Antibody Fv variants against an Aeromonas NlpC/P60 domain-containing protein

The target is an NlpC/P60 domain-containing protein from Aeromonas: MVNCDDLIGTRFEYGGRTPGVALDCYGLLMELYRRAYGISLPDYSSPTSAAEISALMRGQLHLWRPVEDVEPGVVLFMRLGRFTHVAMYLGDDEFIHTSEVTGGVCRERLSNWINRIEGLYRYAAQNPTDHPVCDHQEPSGP

The starting Fv, numbered sequentially along each chain, is: VH: QITLKESGPTLVKPTQTLTLTCTFSGFSVNTVWLEGSWIRQPPGKALEWLALIDYEDDKANNPSLKSRLTVTKDTSKNQVVLTMTNMDPVDTATYYCARTTLEGAFDYWGQGTLVTVSS VL: DIQMTQSPSSLSTSVGDRVTITCRASQGSNNALAWYQQKPGKAPKLLIYEVKNLQSGVASRFSGSGSGTDFTFTISSLQPEDVATYFCQQFLNNTFTFGQGTKLEIK

Co-folded model of the target and the binder:
């Protein structure tokens, strides 16, 4: 069973890729995908700003498949200021993310952020029926 | 108390360059996720966003005017500066500076300064 | 590019009436939509941000709703001090765009 609780409080840093040391929003997403699905998302040049992360995410959008429903493990593309931000939905109206504003990895309520959601995605190379193991342990049918 | 104040010339001749300064009080121009924007309003017409500069010195310009606009930030003076080249009488407007928020809105505005472009 | 169209362009109604102003975006929905009040000779005042959120210090008779390309601003019971021009504003594609305004007057 993969547990994401140990990620809470990991410090925010642009270009951060090391759980327990520092993560940016994309670095957190990479770790969540490794834990939840066994997938290694592409690692890009170390971004140094919100603008660079946003450009990275918008430039790789073709690697992400839009989905209709908010389910555990779905990636939230959302607006944070002028920039694209990414998070993962955990279920029960909660998502996990990190940003310079939060200062570290935290859970927040999706309902408080609903007007910032720009899209719901799964990684295109992911199986359509995959479910995360972080908060969902059963290999049940669809 | 948060305030913004525009300063600069009120009369400019056609073809000249306009330079306006916005001085921020009560918060820093480097406040994380806040931005300094310039917005104008011709008499009796709609507001038009011009440009911004953010806490990391990233910039955005209105695409229709971007070749004419430069925005800079002076952290030591807590100021944002707009430069607009090749002024024309149609650029006559009240020029505002404003603080842009994380939510994509302008929560604090200066009082505005009327700039008239005339020979 | 992005255009914001407000309806109506002007409105005259009575104190106590419900006022509704609409704003239509020419493209895209990102829910970064705000409403402003502007009185003559003054800077705009932010009333509502992110479609429906009331700015601190703004009276509860003001509200916003909508999604997609269609947004609505409402004054539940018009007061004399609400005489002003009202603007919507969207943020989309790294650009801020304002509606042309709705002038609100009292009969």
């Amino acid at each position: 069973m993969v547990n994401c609780d140990d990620l809470i409080g990991t410090r925010f840093e642009y270009g951060g890729r090391t759980p327990g040391v520092a993560l940016d929003c994309y670095g957190l997403l990479m770790e969540l995908y490794r834990r939840a699905y066994g997938i290694s998302l592409p690692d890009y040049s170390s971004p140094t700003s919100a603008a660079e992360i946003s450009a990275l995410m918008r430039g790789q959008l073709h690697l992400w498949r839009p989905v209709e429903d908010v389910e555990p493990g779905v990636v939230l593309f959302m607006r944070l200021g002028r920039f694209t931000h990414v998070a993962m939905y955990l279920g029960d109206d909660e998502f996990i993310h990190t940003s310079e504003v939060t200062g570290g990895v935290c859970r927040e309520r999706l309902s408080n952020w609903i007007n910032r959601i720009e899209g719901l995605y799964r990684y295109a190379a992911q199986n359509p029926t995959d479910h995360p193991v972080c908060d969902h342990q059963e290999p049940s049918g669809p | 108390q948060i305030t913004l104040k525009e300063s600069g010339p009120t009369l400019v001749k056609p073809t000249q360059t306009l330079t306006l300064t916005c001085t921020f009080s009560g918060f820093s121009v480097n406040t994380v996720w806040l931005e300094g924007s310039w917005i104008r309003q011709p008499p009796g017409k709609a507001l038009e966003w011009l440009a911004l500069i953010d806490y990391e010195d990233d910039k955005a310009n209105n695409p229709s005017l971007k070749s004419r606009l430069t925005v800079t930030k002076d952290t030591s003076k807590n100021q944002v500066v707009l430069t607009m080249t090749n002024m024309d009488p149609v650029d006559t407007a009240t020029y505002y500076c404003a603080r842009t928020t994380l939510e994509g809105a302008f929560d604090y505005w200066g009082q505005g300064t009327l700039v008239t472009v005339s020979s | 590019d992005i255009q914001m169209t407000q309806s109506p362009s002007s409105l005259s109604t009575s104190v106590g009436d419900r006022v509704t102003i609409t704003c239509r975006a020419s493209q895209g929905s990102n829910n970064a939509l705000a409403w402003y009040q502007q009185k003559p000779g003054k800077a705009p005042k932010l009333l509502i941000y992110e479609v429906k959120n009331l700015q601190s210090g703004v009276a509860s008779r003001f509200s916003g709703s909508g999604s997609g390309t269609d947004f609505t601003f409402t004054i539940s019971s018009l007061q004399p001090e609400d005489v002003a021009t009202y603007f919507c504003q969207q943020f989309l594609n790294n650009t801020f765009t304002f509606g042309q305004g709705t002038k609100l007057e009292i009969k």

All structures and effects on binding described here are a computer model's estimates, and none has been measured.

1. What verdict describes the predicted binding consequence of VL A32Y? Decline. VL Ala32 rests against the target's Arg79, and with tyrosine there the Fv cannot be placed reliably on the target. The ring may be too large for a space that suits a methyl group. The starting design remains the parent sequence.

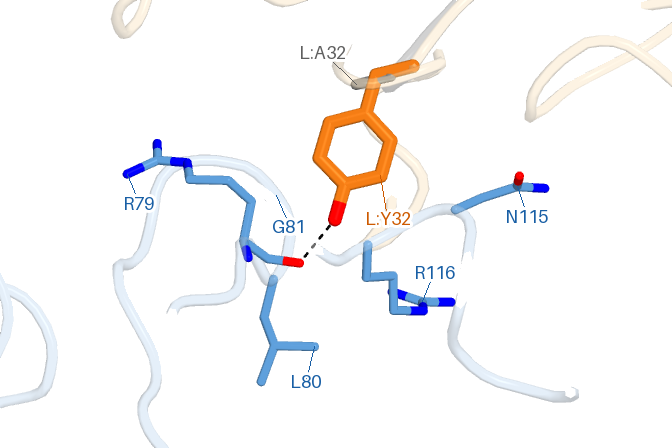
VL A32Y near target Arg79, Asn115 and Arg116, with the old side chain in gray, the new one in orange and target residues in blue. Each close-up shows one of several predicted models, with close polar atoms joined by dashes; the discussion ignores those that don't recur across predictions.

2. What is the expected affinity change for VL E50W/K52Y? A decrease. VL Glu50 forms salt bridges with target Arg79 and Arg116 and a backbone hydrogen bond to Asn115, which VL Lys52 only grazes. The variant has no dependable binding geometry. Losing an acid that serves neighboring arginines is a plausible cause, although this round does not separate the mutations. Neither is kept.

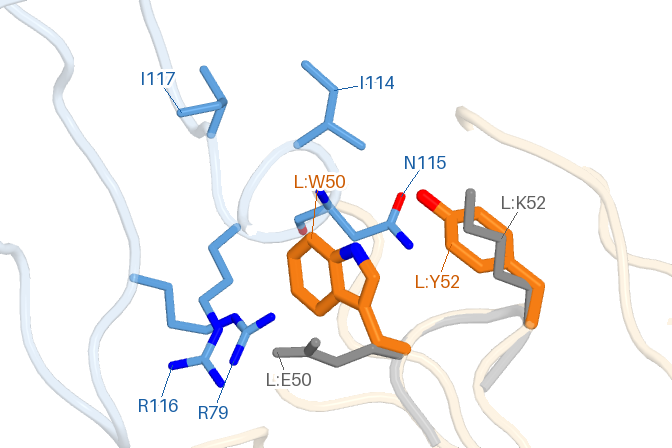
VL E50W/K52Y laid onto the pose of the parent sequence, with target Arg79, Asn115 and Arg116.

3. Does VH G104L improve complementarity at the interface? Yes, predicted binding improves greatly. VH Gly104 hardly reaches target Arg79, whereas leucine lies against Arg79, Gly81 and Arg82. VL Asn30 also gains a backbone hydrogen bond to Arg79, while VL Phe91 loses contact with that arginine. Leucine probably fills space that glycine leaves empty, covering the nonpolar stems of the arginines. This variant becomes the parent sequence.

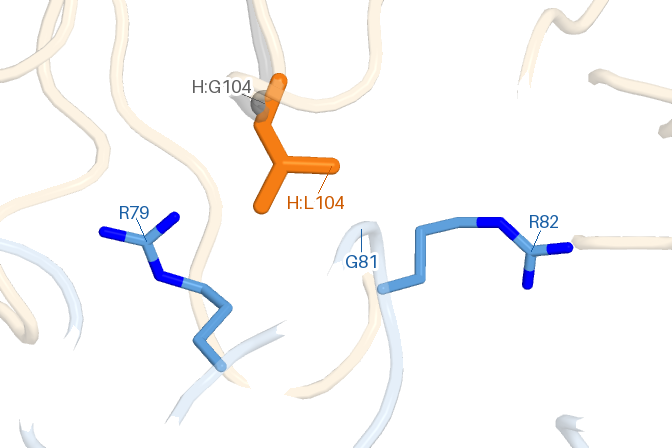
VH G104L with target Arg79, Gly81 and Arg82.

4. Would VH L52Q be considered an affinity-maturing change? No, it sharply erodes predicted affinity. VH Leu52 sits against target Arg82, and with glutamine the model finds no trustworthy arrangement of the complex. The side chains are similar in size, so the loss may reflect a need for leucine's branched, nonpolar surface beside the arginine. Leucine stays.

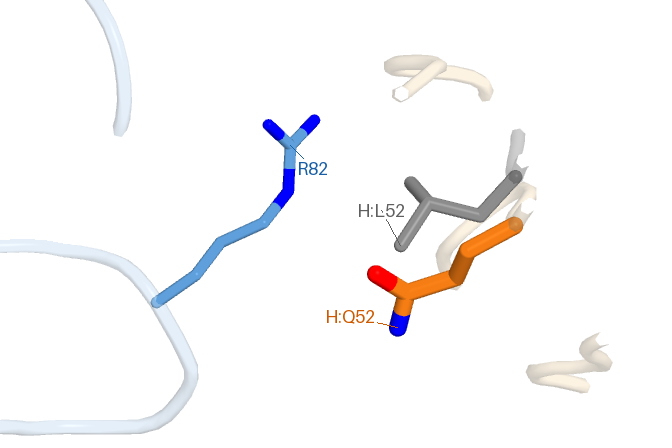
VH L52Q with target Arg82.

5. Would VL K52N/F91E likely compromise the binder's hold on the target? Unlikely; the hold is predicted to tighten. VL Asn52 makes a hydrogen bond to target Asn115, which lysine only brushed. VL Glu91 scarcely meets target Arg82, giving up the close contact that phenylalanine had. The new hydrogen bond may help, as may a more negative charge facing an arginine-rich surface, but neither mutation can be credited alone. Both enter the parent sequence.

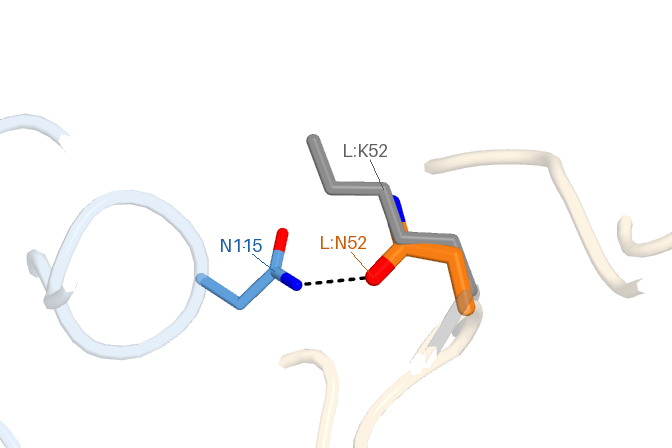
VL K52N with target Asn115.

6. What is the modelled binding consequence of VH V32N with VL V51L? None. VH Val32 leans on target Glu100, and asparagine keeps only a faint contact there. At VL position 51, valine and leucine alike just skim target Asn115. Both positions appear peripheral in this setting, and the parent sequence is unchanged.

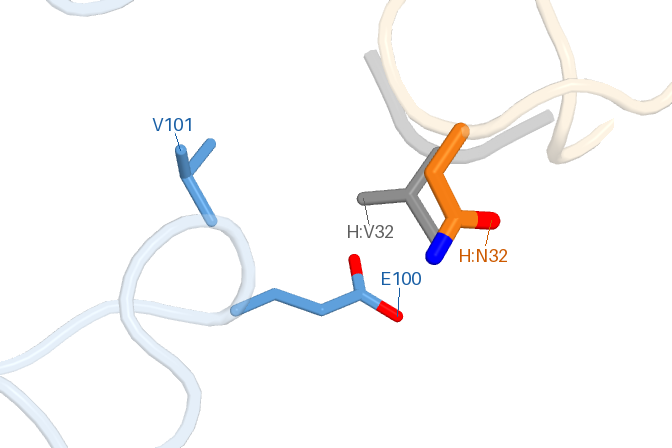
VH V32N with target Glu100 and Val101.

7. What affinity change is expected for VH L52Y? A decrease. Tyrosine still lies against target Arg82, but VH Asp54 loses its salt bridge to that arginine and VH Glu35 no longer fits closely against it. VH Glu56 also loses a hydrogen bond to target Tyr14. A new salt bridge from VL Glu91 to Arg82 and a hydrogen bond from VL Asn31 to the backbone of target Asn115 do not compensate. The larger ring seems to disturb the acids around Arg82, and leucine is retained.

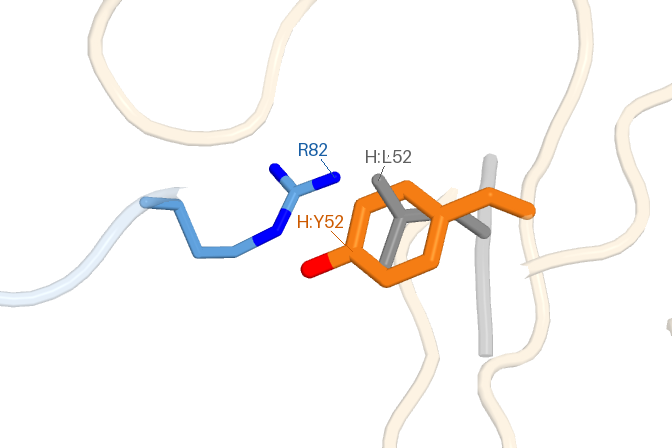
VH L52Y with target Arg82.

8. Does VL N30Y give a better fit to the target? No, predicted binding is essentially unchanged. The backbone hydrogen bond to target Arg79 survives, while side-chain contact moves from Arg79 to target Glu118. One contact apparently substitutes for the other, and a backbone bond need not depend on the side chain. The mutation is not carried forward.

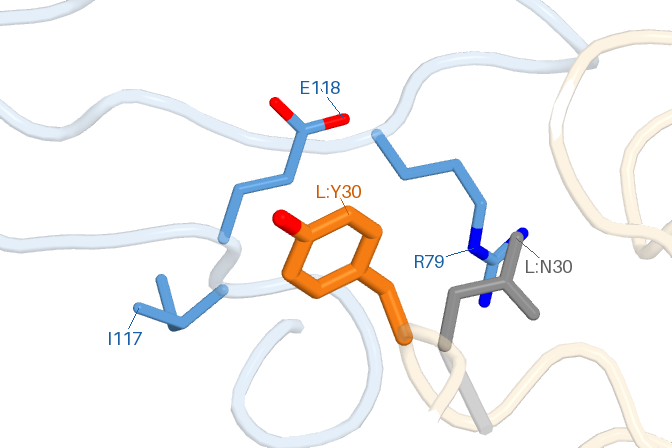
VL N30Y with target Arg79, Ile117 and Glu118.

9. Would VL N94V count as affinity maturation? No, it lowers computed affinity. VL Asn94 hydrogen-bonds to target Arg82. Valine touches the same arginine, but its side chain cannot accept a hydrogen bond, and the bond between VH Glu56 and target Tyr14 disappears too. Nonpolar contact seems a poor exchange for a polar partner here, so the parent sequence keeps asparagine.

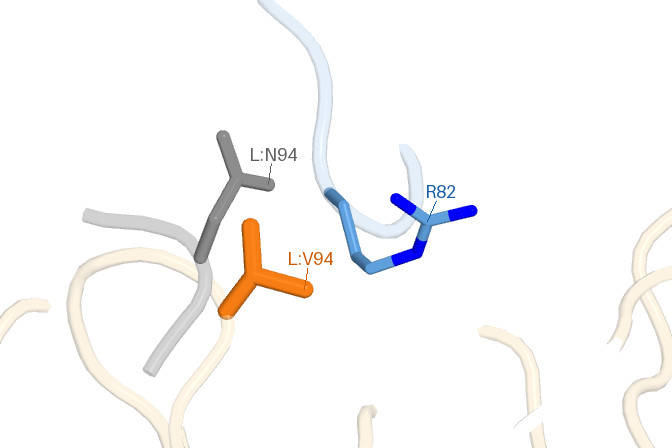
VL N94V with target Arg82.

10. Is VL E91W likely to loosen the binder's grip? Unlikely; the modelled grip stays about the same. Tryptophan settles against target Arg82, which glutamate hardly reached, and VH Leu102 gains contact with target Val101. In return, the hydrogen bonds from VL Asn94 to Arg82 and from VH Glu56 to target Tyr14 are lost. The gains and losses may cancel, and VL Glu91 remains.

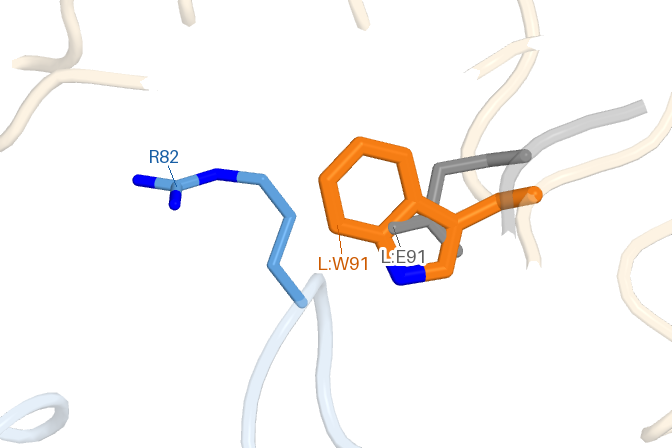
VL E91W with target Arg82.

11. Which word sums up the predicted effect of VL N94W on binding? Decline. Tryptophan covers target Arg82 and Phe83 but lacks asparagine's hydrogen bond to Arg82. VH Glu35 loses its close fit to Arg82, and VH Glu56 loses its contacts with target Tyr14 and Ser49, although VL Asn31 gains a hydrogen bond to the backbone of target Asn115. As in round 9, a small polar residue appears to suit this position better than a hydrophobic one. The mutation is dropped.

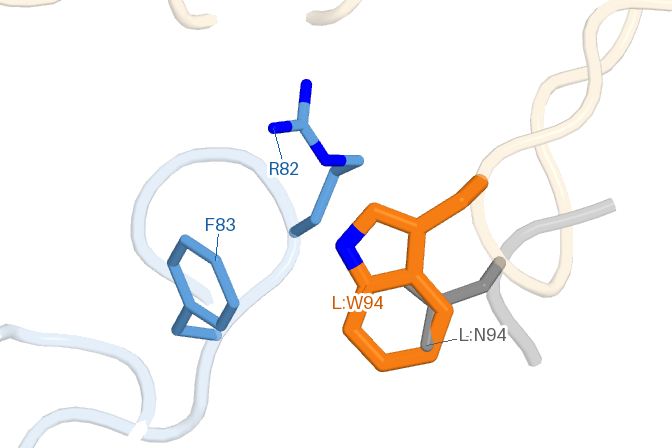
VL N94W with target Arg82 and Phe83.

12. What is the expected affinity change for VH W33G? An increase. VH Trp33 spreads across target Ala50, Leu80, Gly81, Phe83 and Val101, whereas glycine makes no lasting contact. Other residues gain, however: VH Val32 and VH Leu102 now meet Val101, and VH Glu56 rests against target Tyr14. The bulky ring may have held the surrounding loops away from the target, though the contacts explain the gain only in part. Glycine joins the parent sequence.

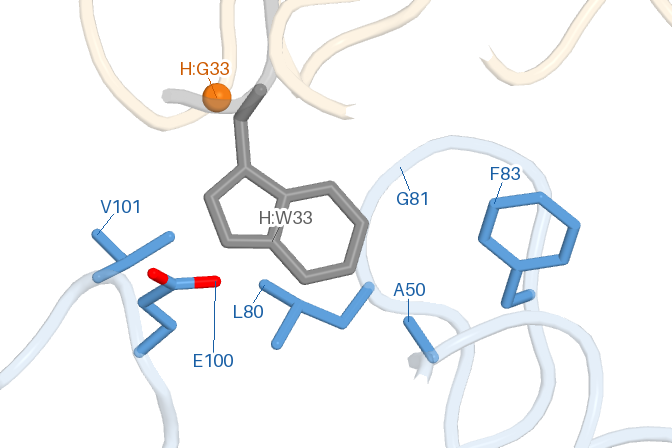
VH W33G with target Ala50, Leu80, Gly81, Phe83 and Val101.

13. Does VL A32Q/N94W improve complementarity with the target? No, predicted binding becomes much worse. VL Gln32 presses on target Arg79, which alanine now only grazes. VL Trp94 lies on target Arg82 and Phe83 and replaces asparagine's hydrogen bond with one to the Arg82 backbone. Meanwhile VH Leu104 loses contact with Arg79, and VL Phe96 with Arg82. The added bulk may displace useful neighbors, consistent with rounds 1 and 11, but each mutation's share is uncertain. Neither is kept.

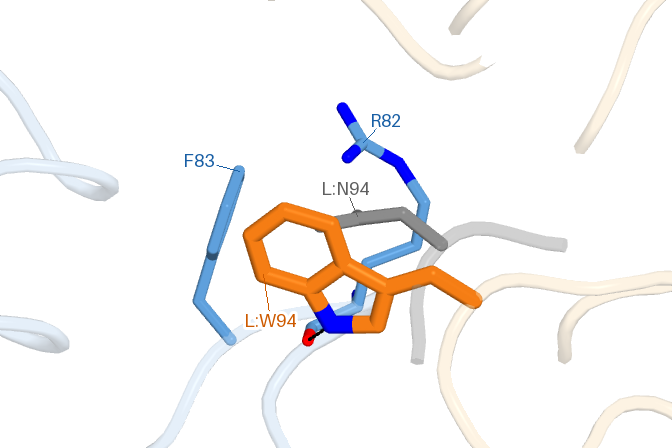
VL N94W with target Arg82 and Phe83.

14. Would VH E56K with VL N94D mature affinity? No, predicted affinity stays flat. VH Glu56 hydrogen-bonds to and rests on target Tyr14, but lies near the like charge of target Glu100. Lysine removes that repulsion yet only brushes Tyr14, Thr48 and Glu100 on the target, while VH Tyr55 gains close contact with Glu100. VL Asp94 turns the hydrogen bond to target Arg82 into a salt bridge. These effects may offset one another or each be small. The parent sequence stands.

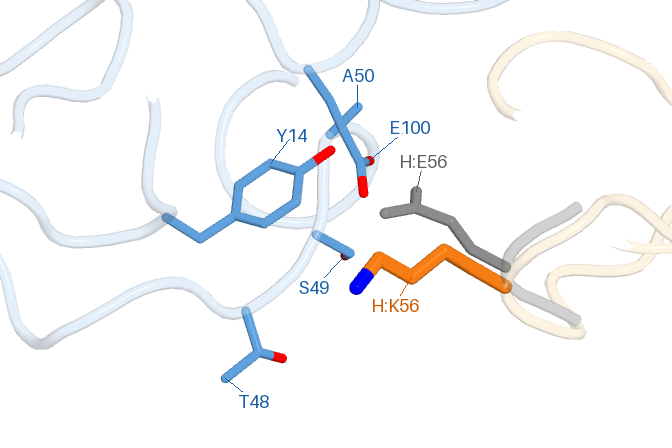
VH E56K with target Tyr14, Thr48 and Glu100.

15. Would VH E35I/E56D likely compromise the hold on the target? Yes, the hold is expected to weaken. VH Ile35 still touches target Arg82 but cannot make glutamate's salt bridge. The shorter VH Asp56 loses target Tyr14 and just reaches Ser49. VL Phe96 also parts from Arg82, while VH Tyr55 gains contact with target Glu100. Since round 14 gives up the close Tyr14 contacts at no net cost, the missing salt bridge is the likelier cause, though it is not tested alone. Both glutamates stay.

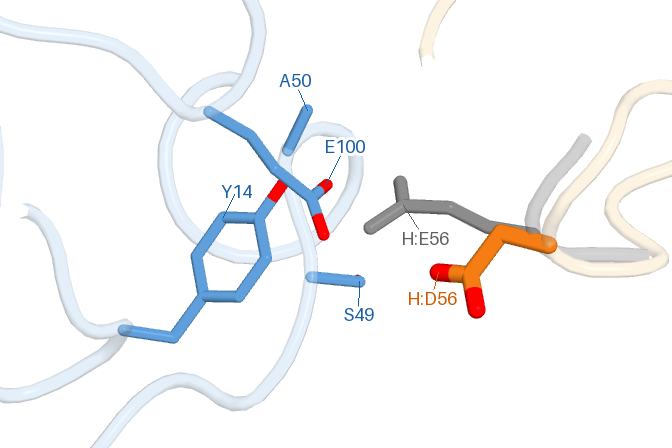
VH E56D with target Tyr14, Ser49 and Glu100.

16. What word best describes the computed binding consequence of VL E50D/F96D? Decline, and a steep one. VL Asp50 preserves the salt bridges to target Arg79 and Arg116 and the backbone hydrogen bond to Asn115, but no longer lies snugly against Asn115. VL Asp96 makes no stable contact where phenylalanine lay against target Arg82. Elsewhere, VL Asn31 gains a hydrogen bond to the Asn115 backbone, and VH Glu56 loses its close fit to target Tyr14. Negative charge apparently cannot replace shape and reach, although either mutation could be responsible. Both are set aside.

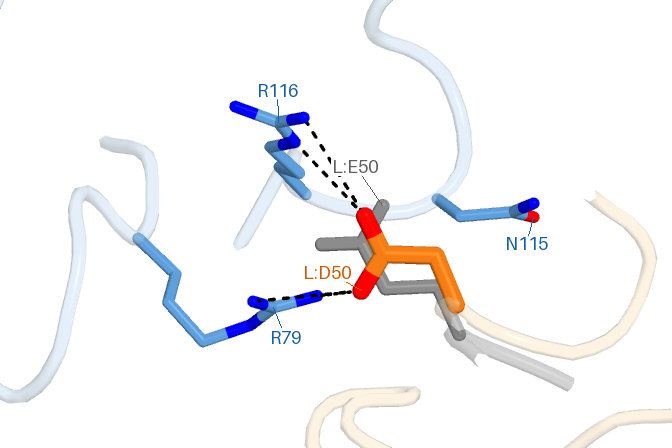
VL E50D with target Arg79, Asn115 and Arg116.

17. What affinity change is expected for VL N94D alone? None to speak of. Aspartate replaces asparagine's hydrogen bond to target Arg82 with a salt bridge. That arginine already pairs with VH Glu35, VH Asp54 and VH Asp58, so another acid may add little once the cost of shedding its water is paid. The result suggests that VH E56K is also roughly neutral in round 14. Asparagine remains.

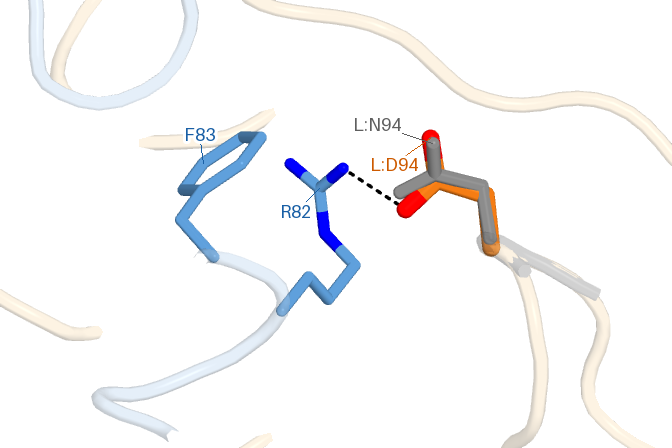
VL N94D with target Arg82 and Phe83.

The best design of the series carries VH W33G/G104L and VL K52N/F91E. Its interface is modelled with confidence, and it is predicted to bind far better than the starting Fv.

Its sequence is: VH: QITLKESGPTLVKPTQTLTLTCTFSGFSVNTVGLEGSWIRQPPGKALEWLALIDYEDDKANNPSLKSRLTVTKDTSKNQVVLTMTNMDPVDTATYYCARTTLELAFDYWGQGTLVTVSS VL: DIQMTQSPSSLSTSVGDRVTITCRASQGSNNALAWYQQKPGKAPKLLIYEVNNLQSGVASRFSGSGSGTDFTFTISSLQPEDVATYFCQQELNNTFTFGQGTKLEIK

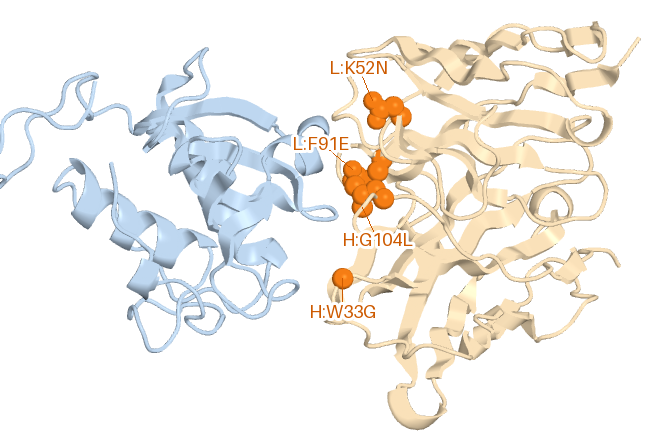
The whole final complex, with the target in pale blue, the binder in pale orange and the side chains that differ from the start as orange spheres.

The predictions favor a binder that surrounds the target's Arg79, Arg82 and Arg116 with acids and fits nonpolar side chains against the first two. Arg82, on a loop, is central: VH Glu35, VH Asp54 and VH Asp58 supply charge, VH Leu52 and VL Phe96 supply nonpolar surface, and VL position 94 does best with a small polar partner, asparagine or aspartate. Leucine at VH position 104 spans Arg79 to Arg82 and gives the largest predicted gain. VL Glu50 pairs with Arg79 and Arg116, VH Glu103 with Arg116, and VL Asn52 offers a hydrogen bond to target Asn115.

Small residues are favored at VH position 33 and VL position 32, while VH position 56 and VL positions 30 and 91 appear more tolerant. The predictions argue against glutamine or tyrosine in place of VH Leu52 and against hydrophobic residues at VL position 94. On the evidence of paired mutations, they also discourage replacing VH Glu35, VL Glu50 or VL Phe96. Above all, they disfavor added bulk that gains contacts of its own while pushing neighbors off the target's arginines.